The target is ATP-dependent DNA ligase from Actinosynnema sp. ALI-1.44; the sequence shown may be one domain of it: MVHSRTVDHPAFVLHDHRKPRPHFDLRLEENGVLRSWAVPRGLPQAGENRLAVPVPDHDLDHLTYEDADKSIADIGWWEEHDRTARRILFTLHGRQGAVRYALIHTDPDWLLRRTKEQP

The binder is a minibinder of 65 residues, which starts as: MKKVKKINFMKDEEENIVILKIIYDDGEIYLAAYDIDEDKINLEKPELPGISAEELKKLAKAFLQ

This is the structural model for those sequences.
């Protein structure tokens, strides 16, 4: 089945992945797939900046996927506030509430930071 | 004996930061961000081999000149 329309509340998942070494994967539903970044040290707290390494897209079935080495650390929906080729400003609405982030393209990788201004 | 091989610098105008990509000779990469408004450097890891936060801050400020 091919999805061809915008989703009002696109999903996100943060996977805690233990192989080959412990890291996190942030996945954002967009255009019918899960656009994904590996975030080795996990989502940033206030004042922190994290390496985010783009990885291949996953299909939507991966939103709820778990196994012995991969579990859901957070899940919910996300909303975009601004987008350019080099950055995405967005809010994750997860289990513990809403947090706003910026993903900034640093070629070839990205920087993920929690914005100073929160909603 | 892990050594810094290269540091790449990039200014992000919207966040008003200098992003530092610290590349080691074993291929590991760590990020730091110098916050221009606050005059602070934030490291991805509390301690980076072979280079101090103060050294990185000086380099970021030099990049801006």
């Amino acid at each position: 089945m091919v999805h061809s329309r915008t989703v009002d509340h696109p999903a996100f998942v943060l996977h805690d992945h233990r192989k080959p070494r412990p890291h996190f994967d942030l996945r954002l539903e967009e255009n019918g797939v899960l656009r994904s970044w590996a975030v080795p040290r996990g989502l940033p707290q206030a004042g922190e900046n994290r390496l985010a390494v783009p990885v291949p897209d996953h299909d939507l079935d991966h939103l709820t996927y778990e196994d012995a080495d991969k579990s859901i650390a957070d899940i919910g929906w996300w909303e975009e506030h601004d987008r350019t080729a080099r950055r995405i400003l967005f809010t994750l609405h997860g289990r513990q509430g809403a947090v706003r982030y910026a993903l900034i393209h640093t070629d070839p990788d990205w920087l993920l930071r929690r914005t100073k201004e929160q909603p | 004996m892990k050594k810094v091989k290269k540091i790449n610098f990039m200014k992000d105008e919207e966040e008003n930061i200098v992003i530092l990509k610290i590349i080691y000779d074993d291929g590991e990469i760590y990020l730091a961000a110098y916050d221009i408004d606050e005059d602070k450097i934030n490291l991805e890891k509390p301690e980076l081999p072979g280079i101090s936060a103060e050294e990185l801050k000086k380099l970021a400020k030099a990049f801006l000149q």

Every structure and every verdict on binding below is computed by structure prediction; none has been measured.

### Step 1: P46A

The first substitution replaces a loop proline of the binder with alanine. Pro46 makes only slight contact with the target's Arg41.

The calculation scores the two versions about level, so the current lead keeps Pro46. Ala46 has no lasting contact with the target. With so little contact at stake, the small predicted effect is unsurprising.

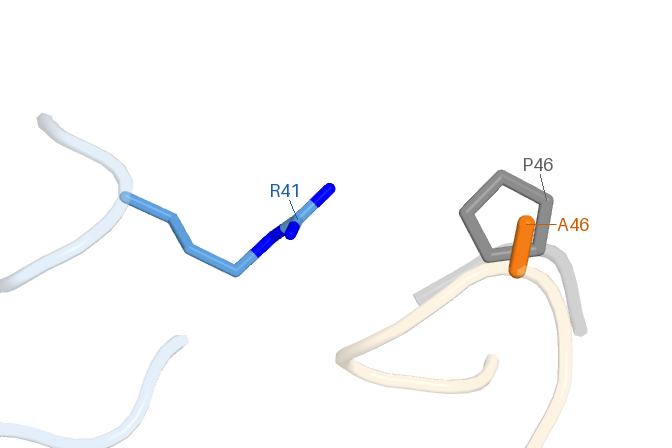
Close-up of P46A, with the old side chain in gray, the new one in orange and the target's Arg41 in blue. Here and below, any dashes link polar atoms that lie close in one sampled model; only those that persist from model to model count as bonds in the text.

### Step 2: D35Y

Asp35 sits on the binder's third strand, where its negative charge forms a salt bridge with the target's Lys116. The substitution puts a large aromatic residue, tyrosine, in its place.

D35Y ranks worse, and Asp35 stays. The model does not place Tyr35 confidently, so its contacts cannot be read. The likely cost is the salt bridge: tyrosine is normally uncharged and cannot replace aspartate as a partner for lysine.

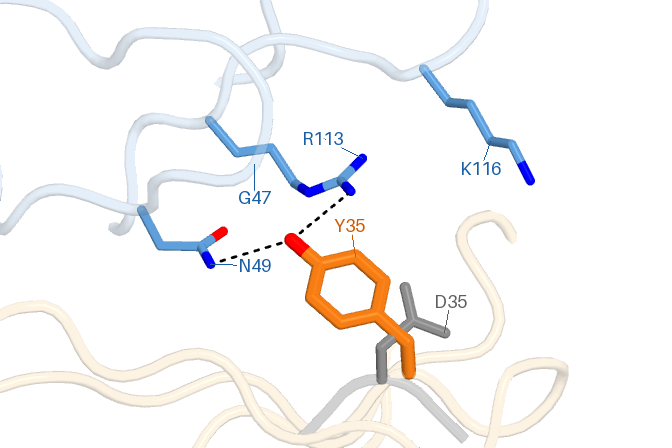
Close-up of D35Y beside the target's Gly47, Asn49, Arg113 and Lys116.

### Step 3: E44D

Glu44 lies in a binder loop and packs against the target's Arg41 and Leu51. Its backbone hydrogen-bonds to Arg41, while its side chain hydrogen-bonds to the backbone of Leu51. The substitution keeps the negative charge but shortens the side chain.

E44D is favored by the calculation and becomes the current lead. Asp44 now forms a salt bridge with Arg41, packs on the target's Asn49 and hydrogen-bonds to that residue's backbone. Nearby, the binder's Asn42 gains packing on Gly47, while Ala33 loses its packing on Asn49. The shorter acid probably suits this spot because it pairs directly with an arginine.

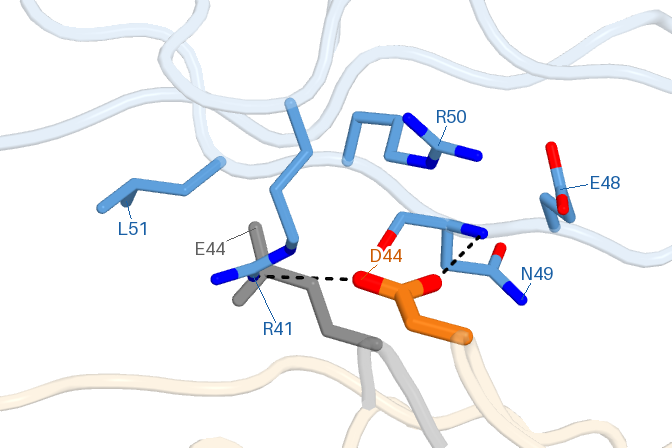
Close-up of E44D with the target's Arg41, Glu48, Asn49, Arg50 and Leu51.

### Step 4: E15D and K58E

Two substitutions arrive together. Glu15, in a binder loop, forms a salt bridge with the target's Arg113, and its backbone hydrogen-bonds to Lys116. Lys58, on the binder's helix, has no lasting contact with the target. The first change shortens an acid; the second reverses a charge.

Predicted affinity decreases sharply, and neither change is kept. No confident placement emerges for either new residue. Aspartate may be too short to hold Glu15's salt bridge, but K58E came with it, so the loss cannot be assigned to one substitution.

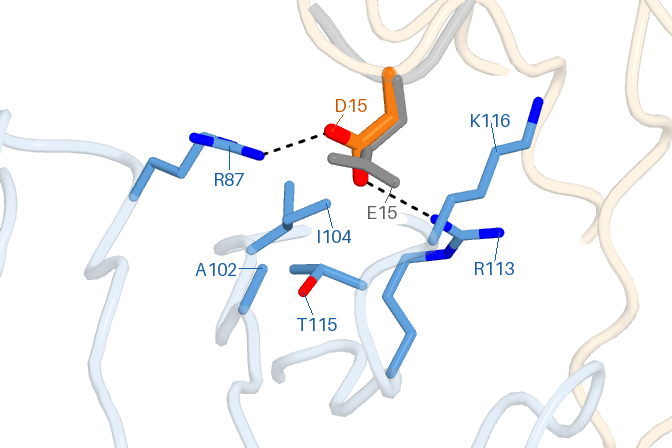
Close-up of E15D near the target's Arg87, Ala102, Ile104, Arg113, Thr115 and Lys116.

### Step 5: M10G and L43Y

Met10, on the binder's first strand, lightly touches the target's Arg86, Ile104, His105 and Thr106. Leu43, on the fourth strand, makes no lasting contact. Glycine replaces the first and tyrosine the second.

The pair ranks worse, so Met10 and Leu43 remain. Gly10 touches nothing steadily, and Tyr43 only grazes Asn49. Glu15 and Asp44 of the binder pick up contacts with Thr115, Lys116 and Leu51, yet the prediction still falls. Losing methionine's nonpolar bulk may contribute, though the pairing leaves each substitution's share unknown.

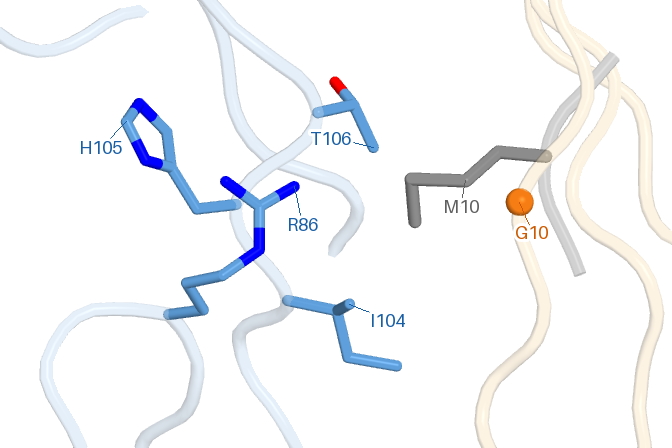
Close-up of M10G and the target's Arg86, Ile104, His105 and Thr106.

### Step 6: N42Y

Asn42, on the binder's fourth strand, packs on the target's Gly47. Tyrosine brings a much larger, aromatic side chain to the same place.

N42Y is disfavored by the calculation, and Asn42 stays in the current lead. Tyr42 also packs on Gly47. Elsewhere, the binder's Glu28 gains a salt bridge with Arg41, and the salt bridge to Lys116 passes from Asp37 to Glu38. These contacts do not explain the lower rank.

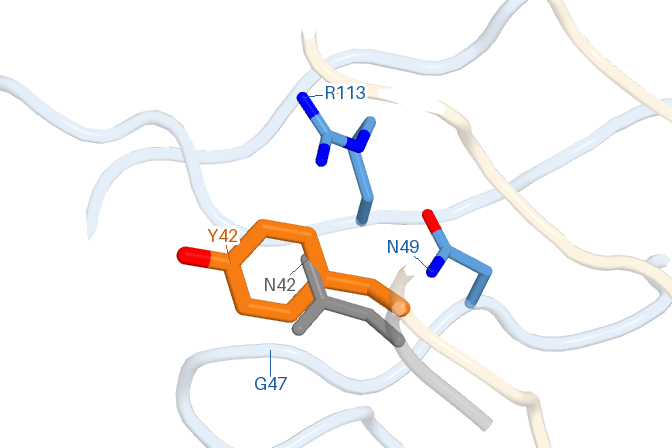
Close-up of N42Y with the target's Gly47, Asn49 and Arg113.

### Step 7: L31M and A33S

Both positions are on the binder's third strand. Leu31 packs on the target's Asn49, Leu51 and Leu111, while Ala33 makes slight contact with Asn49 and Arg113. Methionine replaces the leucine, and serine the alanine.

Together the substitutions rank better, and both enter the current lead. Met31 keeps all three of leucine's contacts and adds Arg50. Ser33 hydrogen-bonds to Asn49 and Arg113, and the binder's Lys21 gains a hydrogen bond to Thr106. Serine's hydroxyl probably helps by giving polar neighbors a partner that alanine lacks, but the two changes were not separated.

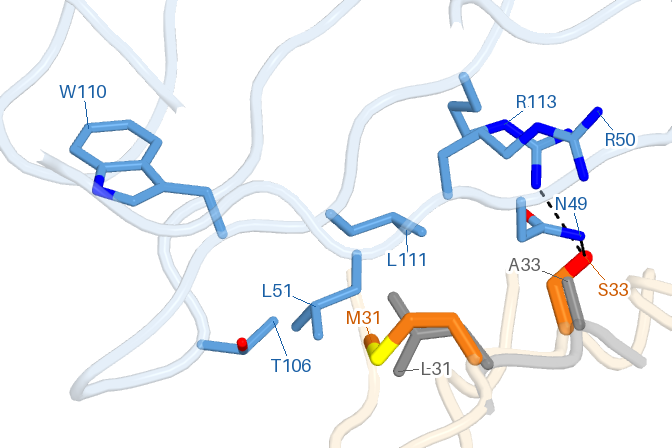
Close-up of L31M and A33S with the target's Asn49, Arg50, Leu51, Thr106, Trp110, Leu111 and Arg113.

### Step 8: K21D and D35G

Lys21, on the binder's second strand, hydrogen-bonds to the target's Thr106, both to its side chain and to its backbone. Asp35 still holds its salt bridge with Lys116. Here the lysine becomes aspartate and the aspartate becomes glycine.

This combination ranks far worse, and the current lead is unchanged. Neither new residue is confidently placed. Glycine has no side chain with which to pair with Lys116, which fits the earlier loss with D35Y. How much K21D adds to the damage is not isolated.

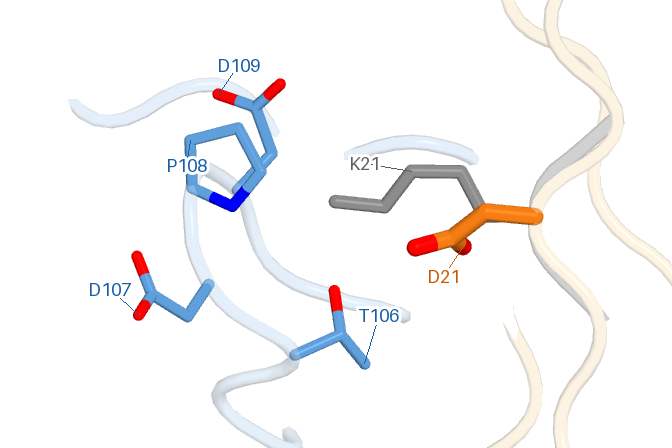
Close-up of K21D by the target's Thr106, Asp107, Pro108 and Asp109.

### Step 9: E15K

Glu15 now forms salt bridges with two target arginines, Arg87 and Arg113. The single substitution to lysine reverses its charge.

Predicted affinity decreases by a large margin, so Glu15 stays. Lys15 has no confident placement. The likely reason is simple: a positive side chain facing two arginines meets repulsion where glutamate found attraction.

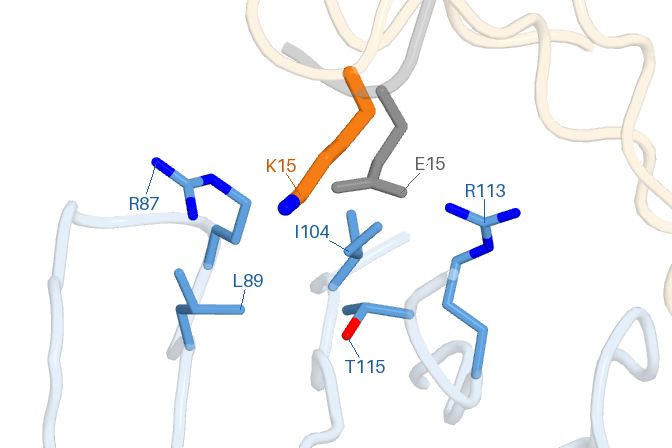
Close-up of E15K near the target's Arg87, Leu89, Ile104, Arg113 and Thr115.

### Step 10: K2A

Lys2 is in a loop near the start of the binder and has no lasting contact with the target. Alanine removes its charge and most of its length.

K2A ranks better and joins the current lead. Ala2 does not touch the target either. The one new contact is distant in sequence, a salt bridge between the binder's Glu28 and the target's Arg21. Nothing at position 2 itself accounts for the gain.

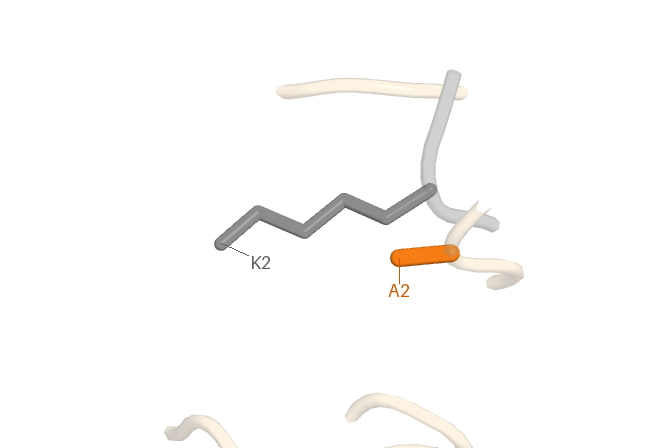
Close-up of K2A, where no target residue is close enough to be drawn.

### Step 11: A32T

Ala32, on the binder's third strand, makes slight contact with the target's Asn49. Threonine is somewhat larger and adds a hydroxyl.

The calculation disfavors A32T, and Ala32 stays. Thr32 still only brushes Asn49. Around it, the binder's Met31 gives up packing on Asn49 for packing on Thr106, and Asp44 comes near the target's Glu48. That closeness of two negative charges may be part of the cost.

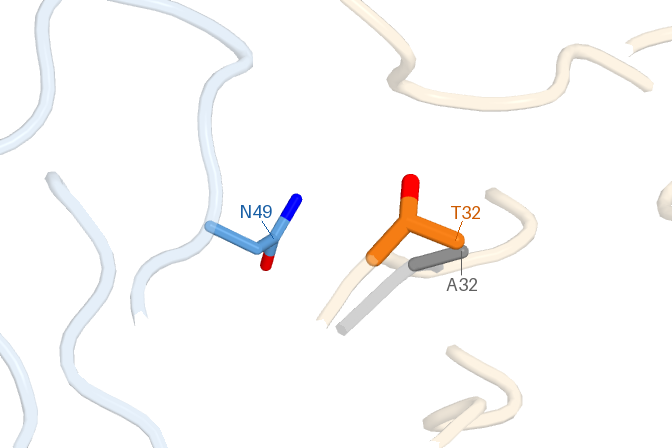
Close-up of A32T beside the target's Asn49.

### Step 12: D44E

This substitution returns position 44 to its starting residue, now within a changed binder. Asp44 packs on the target's Asn49 and forms a salt bridge with Arg50.

D44E ranks far worse, leaving Asp44 in place. Glu44 packs on Arg41, Asn49 and Arg50 and hydrogen-bonds to the backbone of Leu51, but the salt bridge is gone. The binder's Met10 also loses its packing on Arg86. Since the charge is the same, the extra length of glutamate is the probable problem, in agreement with the gain from E44D.

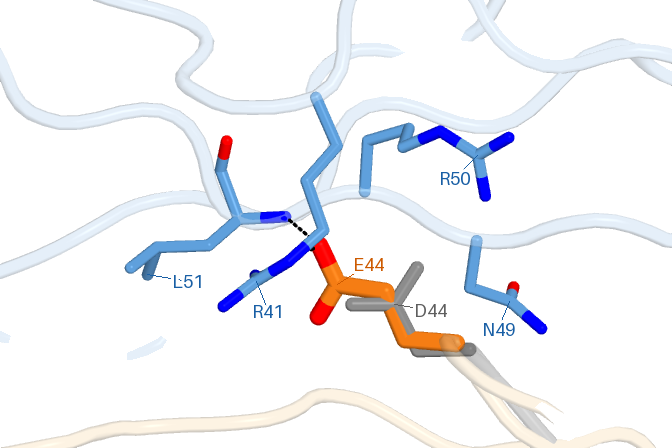
Close-up of D44E with the target's Arg41, Asn49, Arg50 and Leu51.

### Step 13: D35K and D44N

Two acids change at once. Asp35 forms a salt bridge with the target's Lys116; Asp44 forms one with Arg50 and packs on Asn49. Lysine takes the first position, and asparagine, similar in size to aspartate but neutral, takes the second.

The pair is strongly disfavored by the calculation, and both aspartates remain. Neither replacement is placed with confidence. Both salt bridges depend on a negative charge that the new residues lack, which probably explains the fall, though not how it divides between them.

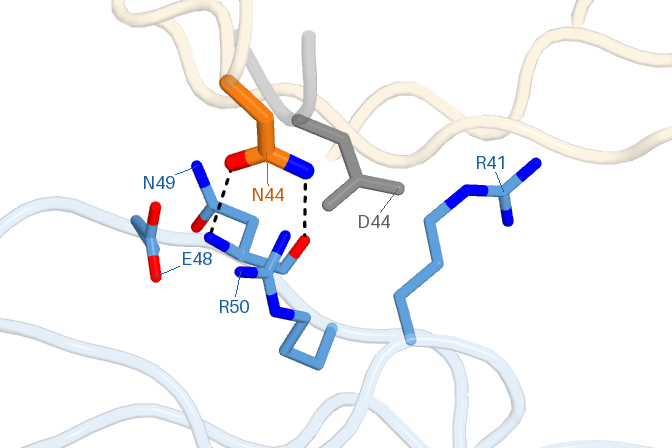
Close-up of D44N and the target's Arg41, Glu48, Asn49 and Arg50.

### Step 14: E15L

In the current lead, Glu15 forms a salt bridge with the target's Arg113, packs on Thr115 and hydrogen-bonds to Lys116 through its own backbone and its side chain. Leucine offers similar bulk without charge.

E15L ranks far worse and is not adopted. Leu15 only skims Arg87 and Ile104. The binder's Asp12 and Ile17 also lose packing, on Ile104 and Arg113 respectively, and new polar contacts from Glu38, Asn42 and Asp44 do not make up the difference. A nonpolar side chain probably fails here because it cannot pair with arginine.

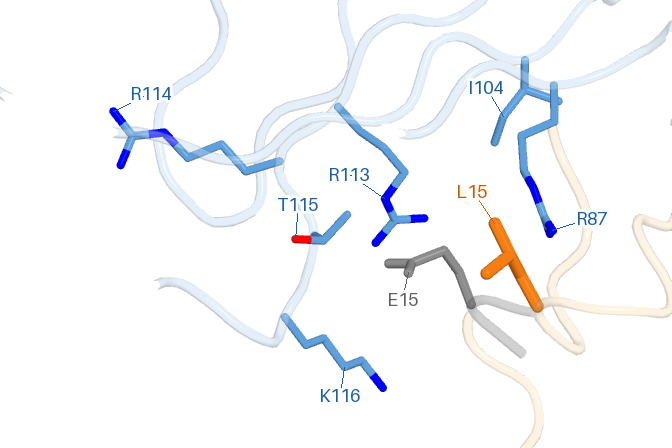
Close-up of E15L with the target's Arg87, Ile104, Arg113, Arg114, Thr115 and Lys116.

### Step 15: N42Y

The substitution from step 6 is tried again, on a lead that now carries K2A, L31M and A33S. Asn42 makes only slight contact with the target's Gly47 and Asn49.

This time N42Y ranks better and is carried forward. Tyr42 packs on Gly47. The binder's Glu14 gains packing and a hydrogen bond at Thr84, and Glu15 packs on Arg87, while Met10, Asp12 and Met31 each lose a contact. Tyrosine's larger surface may help, but only in this context; which earlier change makes the difference is not known.

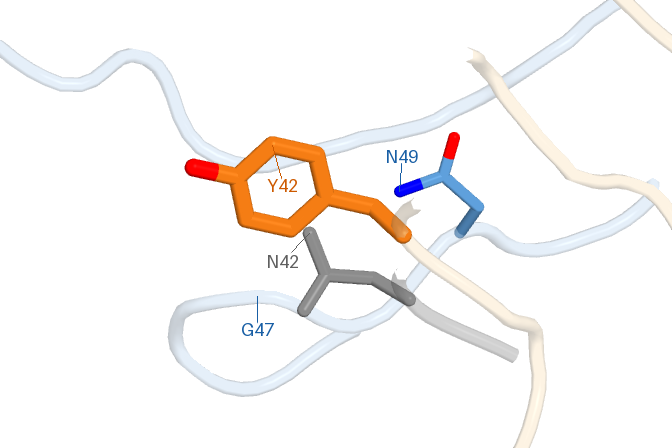
Close-up of N42Y near the target's Gly47 and Asn49.

### Step 16: E14D and I17E

Glu14, in a binder loop, hydrogen-bonds to the target's Thr84, packs on Thr84 and Arg87, and forms a salt bridge with Arg87. Ile17, on the second strand, lightly touches Ile104, Leu111 and Arg113. One substitution shortens an acid; the other swaps a nonpolar side chain for a charged one.

Predicted affinity decreases greatly, and both original residues stay. Asp14 merely grazes Arg87. Glu17 does gain a salt bridge with Arg113, but Glu15 loses packing on Arg87 and Ile104, and Leu43 loses its backbone pairing with Asn49. The shorter acid may not reach Glu14's partners, although I17E could share the blame.

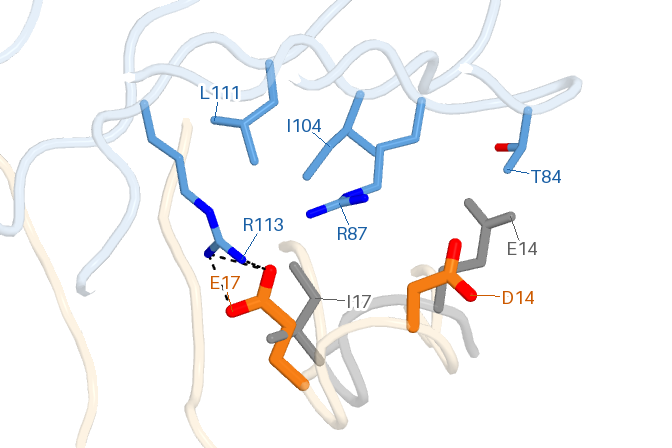
Close-up of E14D and I17E with the target's Thr84, Arg87, Ile104, Leu111 and Arg113.

### Step 17: K45Q

Lys45, in a binder loop, has no lasting contact with the target. Glutamine is neutral but still polar.

K45Q leaves the ranking about where it was, and Lys45 is retained. Gln45 slightly touches the target's Arg41 and Arg50, while neighboring Asp44 gains packing on Asn49 and Arg50 and a hydrogen bond to the backbone of Leu51. These additions bring no clear predicted benefit.

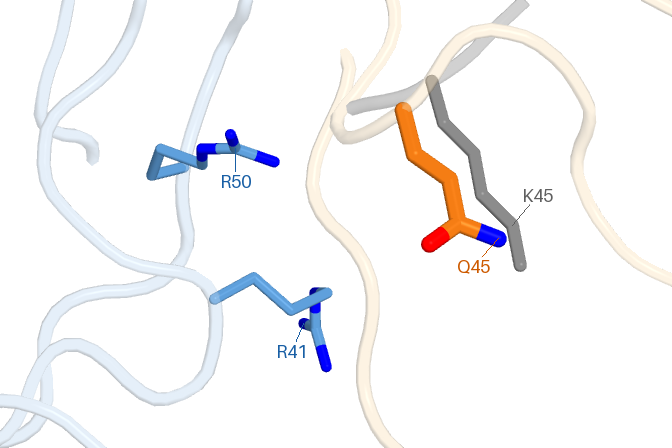
Close-up of K45Q by the target's Arg41 and Arg50.

### The final design

The best design overall is the lead from step 15, which carries K2A, L31M, A33S, N42Y and E44D and is predicted to bind far better than the start: MAKVKKINFMKDEEENIVILKIIYDDGEIYMASYDIDEDKIYLDKPELPGISAEELKKLAKAFLQ

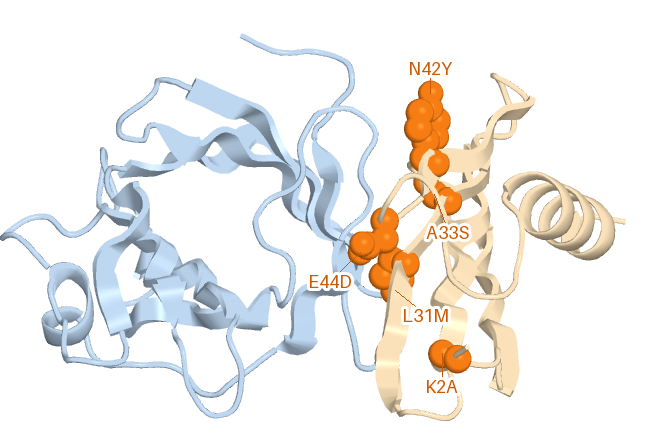
The whole final complex, with the target in pale blue, the binder in pale orange and the side chains that differ from the start as orange spheres.

### What this target wants from a binder

The predictions favor acids placed against the target's many basic residues, with the length of each acid matched to its position. Position 15 wants glutamate: lysine and leucine each fail badly alone, and aspartate fails alongside K58E. Position 44 wants aspartate, since glutamate ranks worse in both contexts; asparagine was tested only with D35K. Position 35 also favors aspartate, facing Lys116. Tyrosine is worse there on its own, while glycine and lysine were tried only in losing pairs. Glu14 serves Thr84 and Arg87 in the final model, but its shortening was never separated from I17E.

Between these charges, the interface calls for nonpolar side chains. Met31 packs on Arg50, Leu51 and Leu111, and Ile19, which was never varied, packs on Ile104, Thr106 and Leu111. Ser33 adds hydrogen bonding to Asn49, though its benefit is known only together with Met31. Tyrosine at 42 is favored in the later lead but not in the earlier one, so its value depends on the surrounding design.

Positions 45 and 46 tolerate the changes tried, and the gain from K2A remains unexplained. The main things to avoid are positive or nonpolar replacements for Glu15, a longer acid at 44, and the loss of Asp35's charge.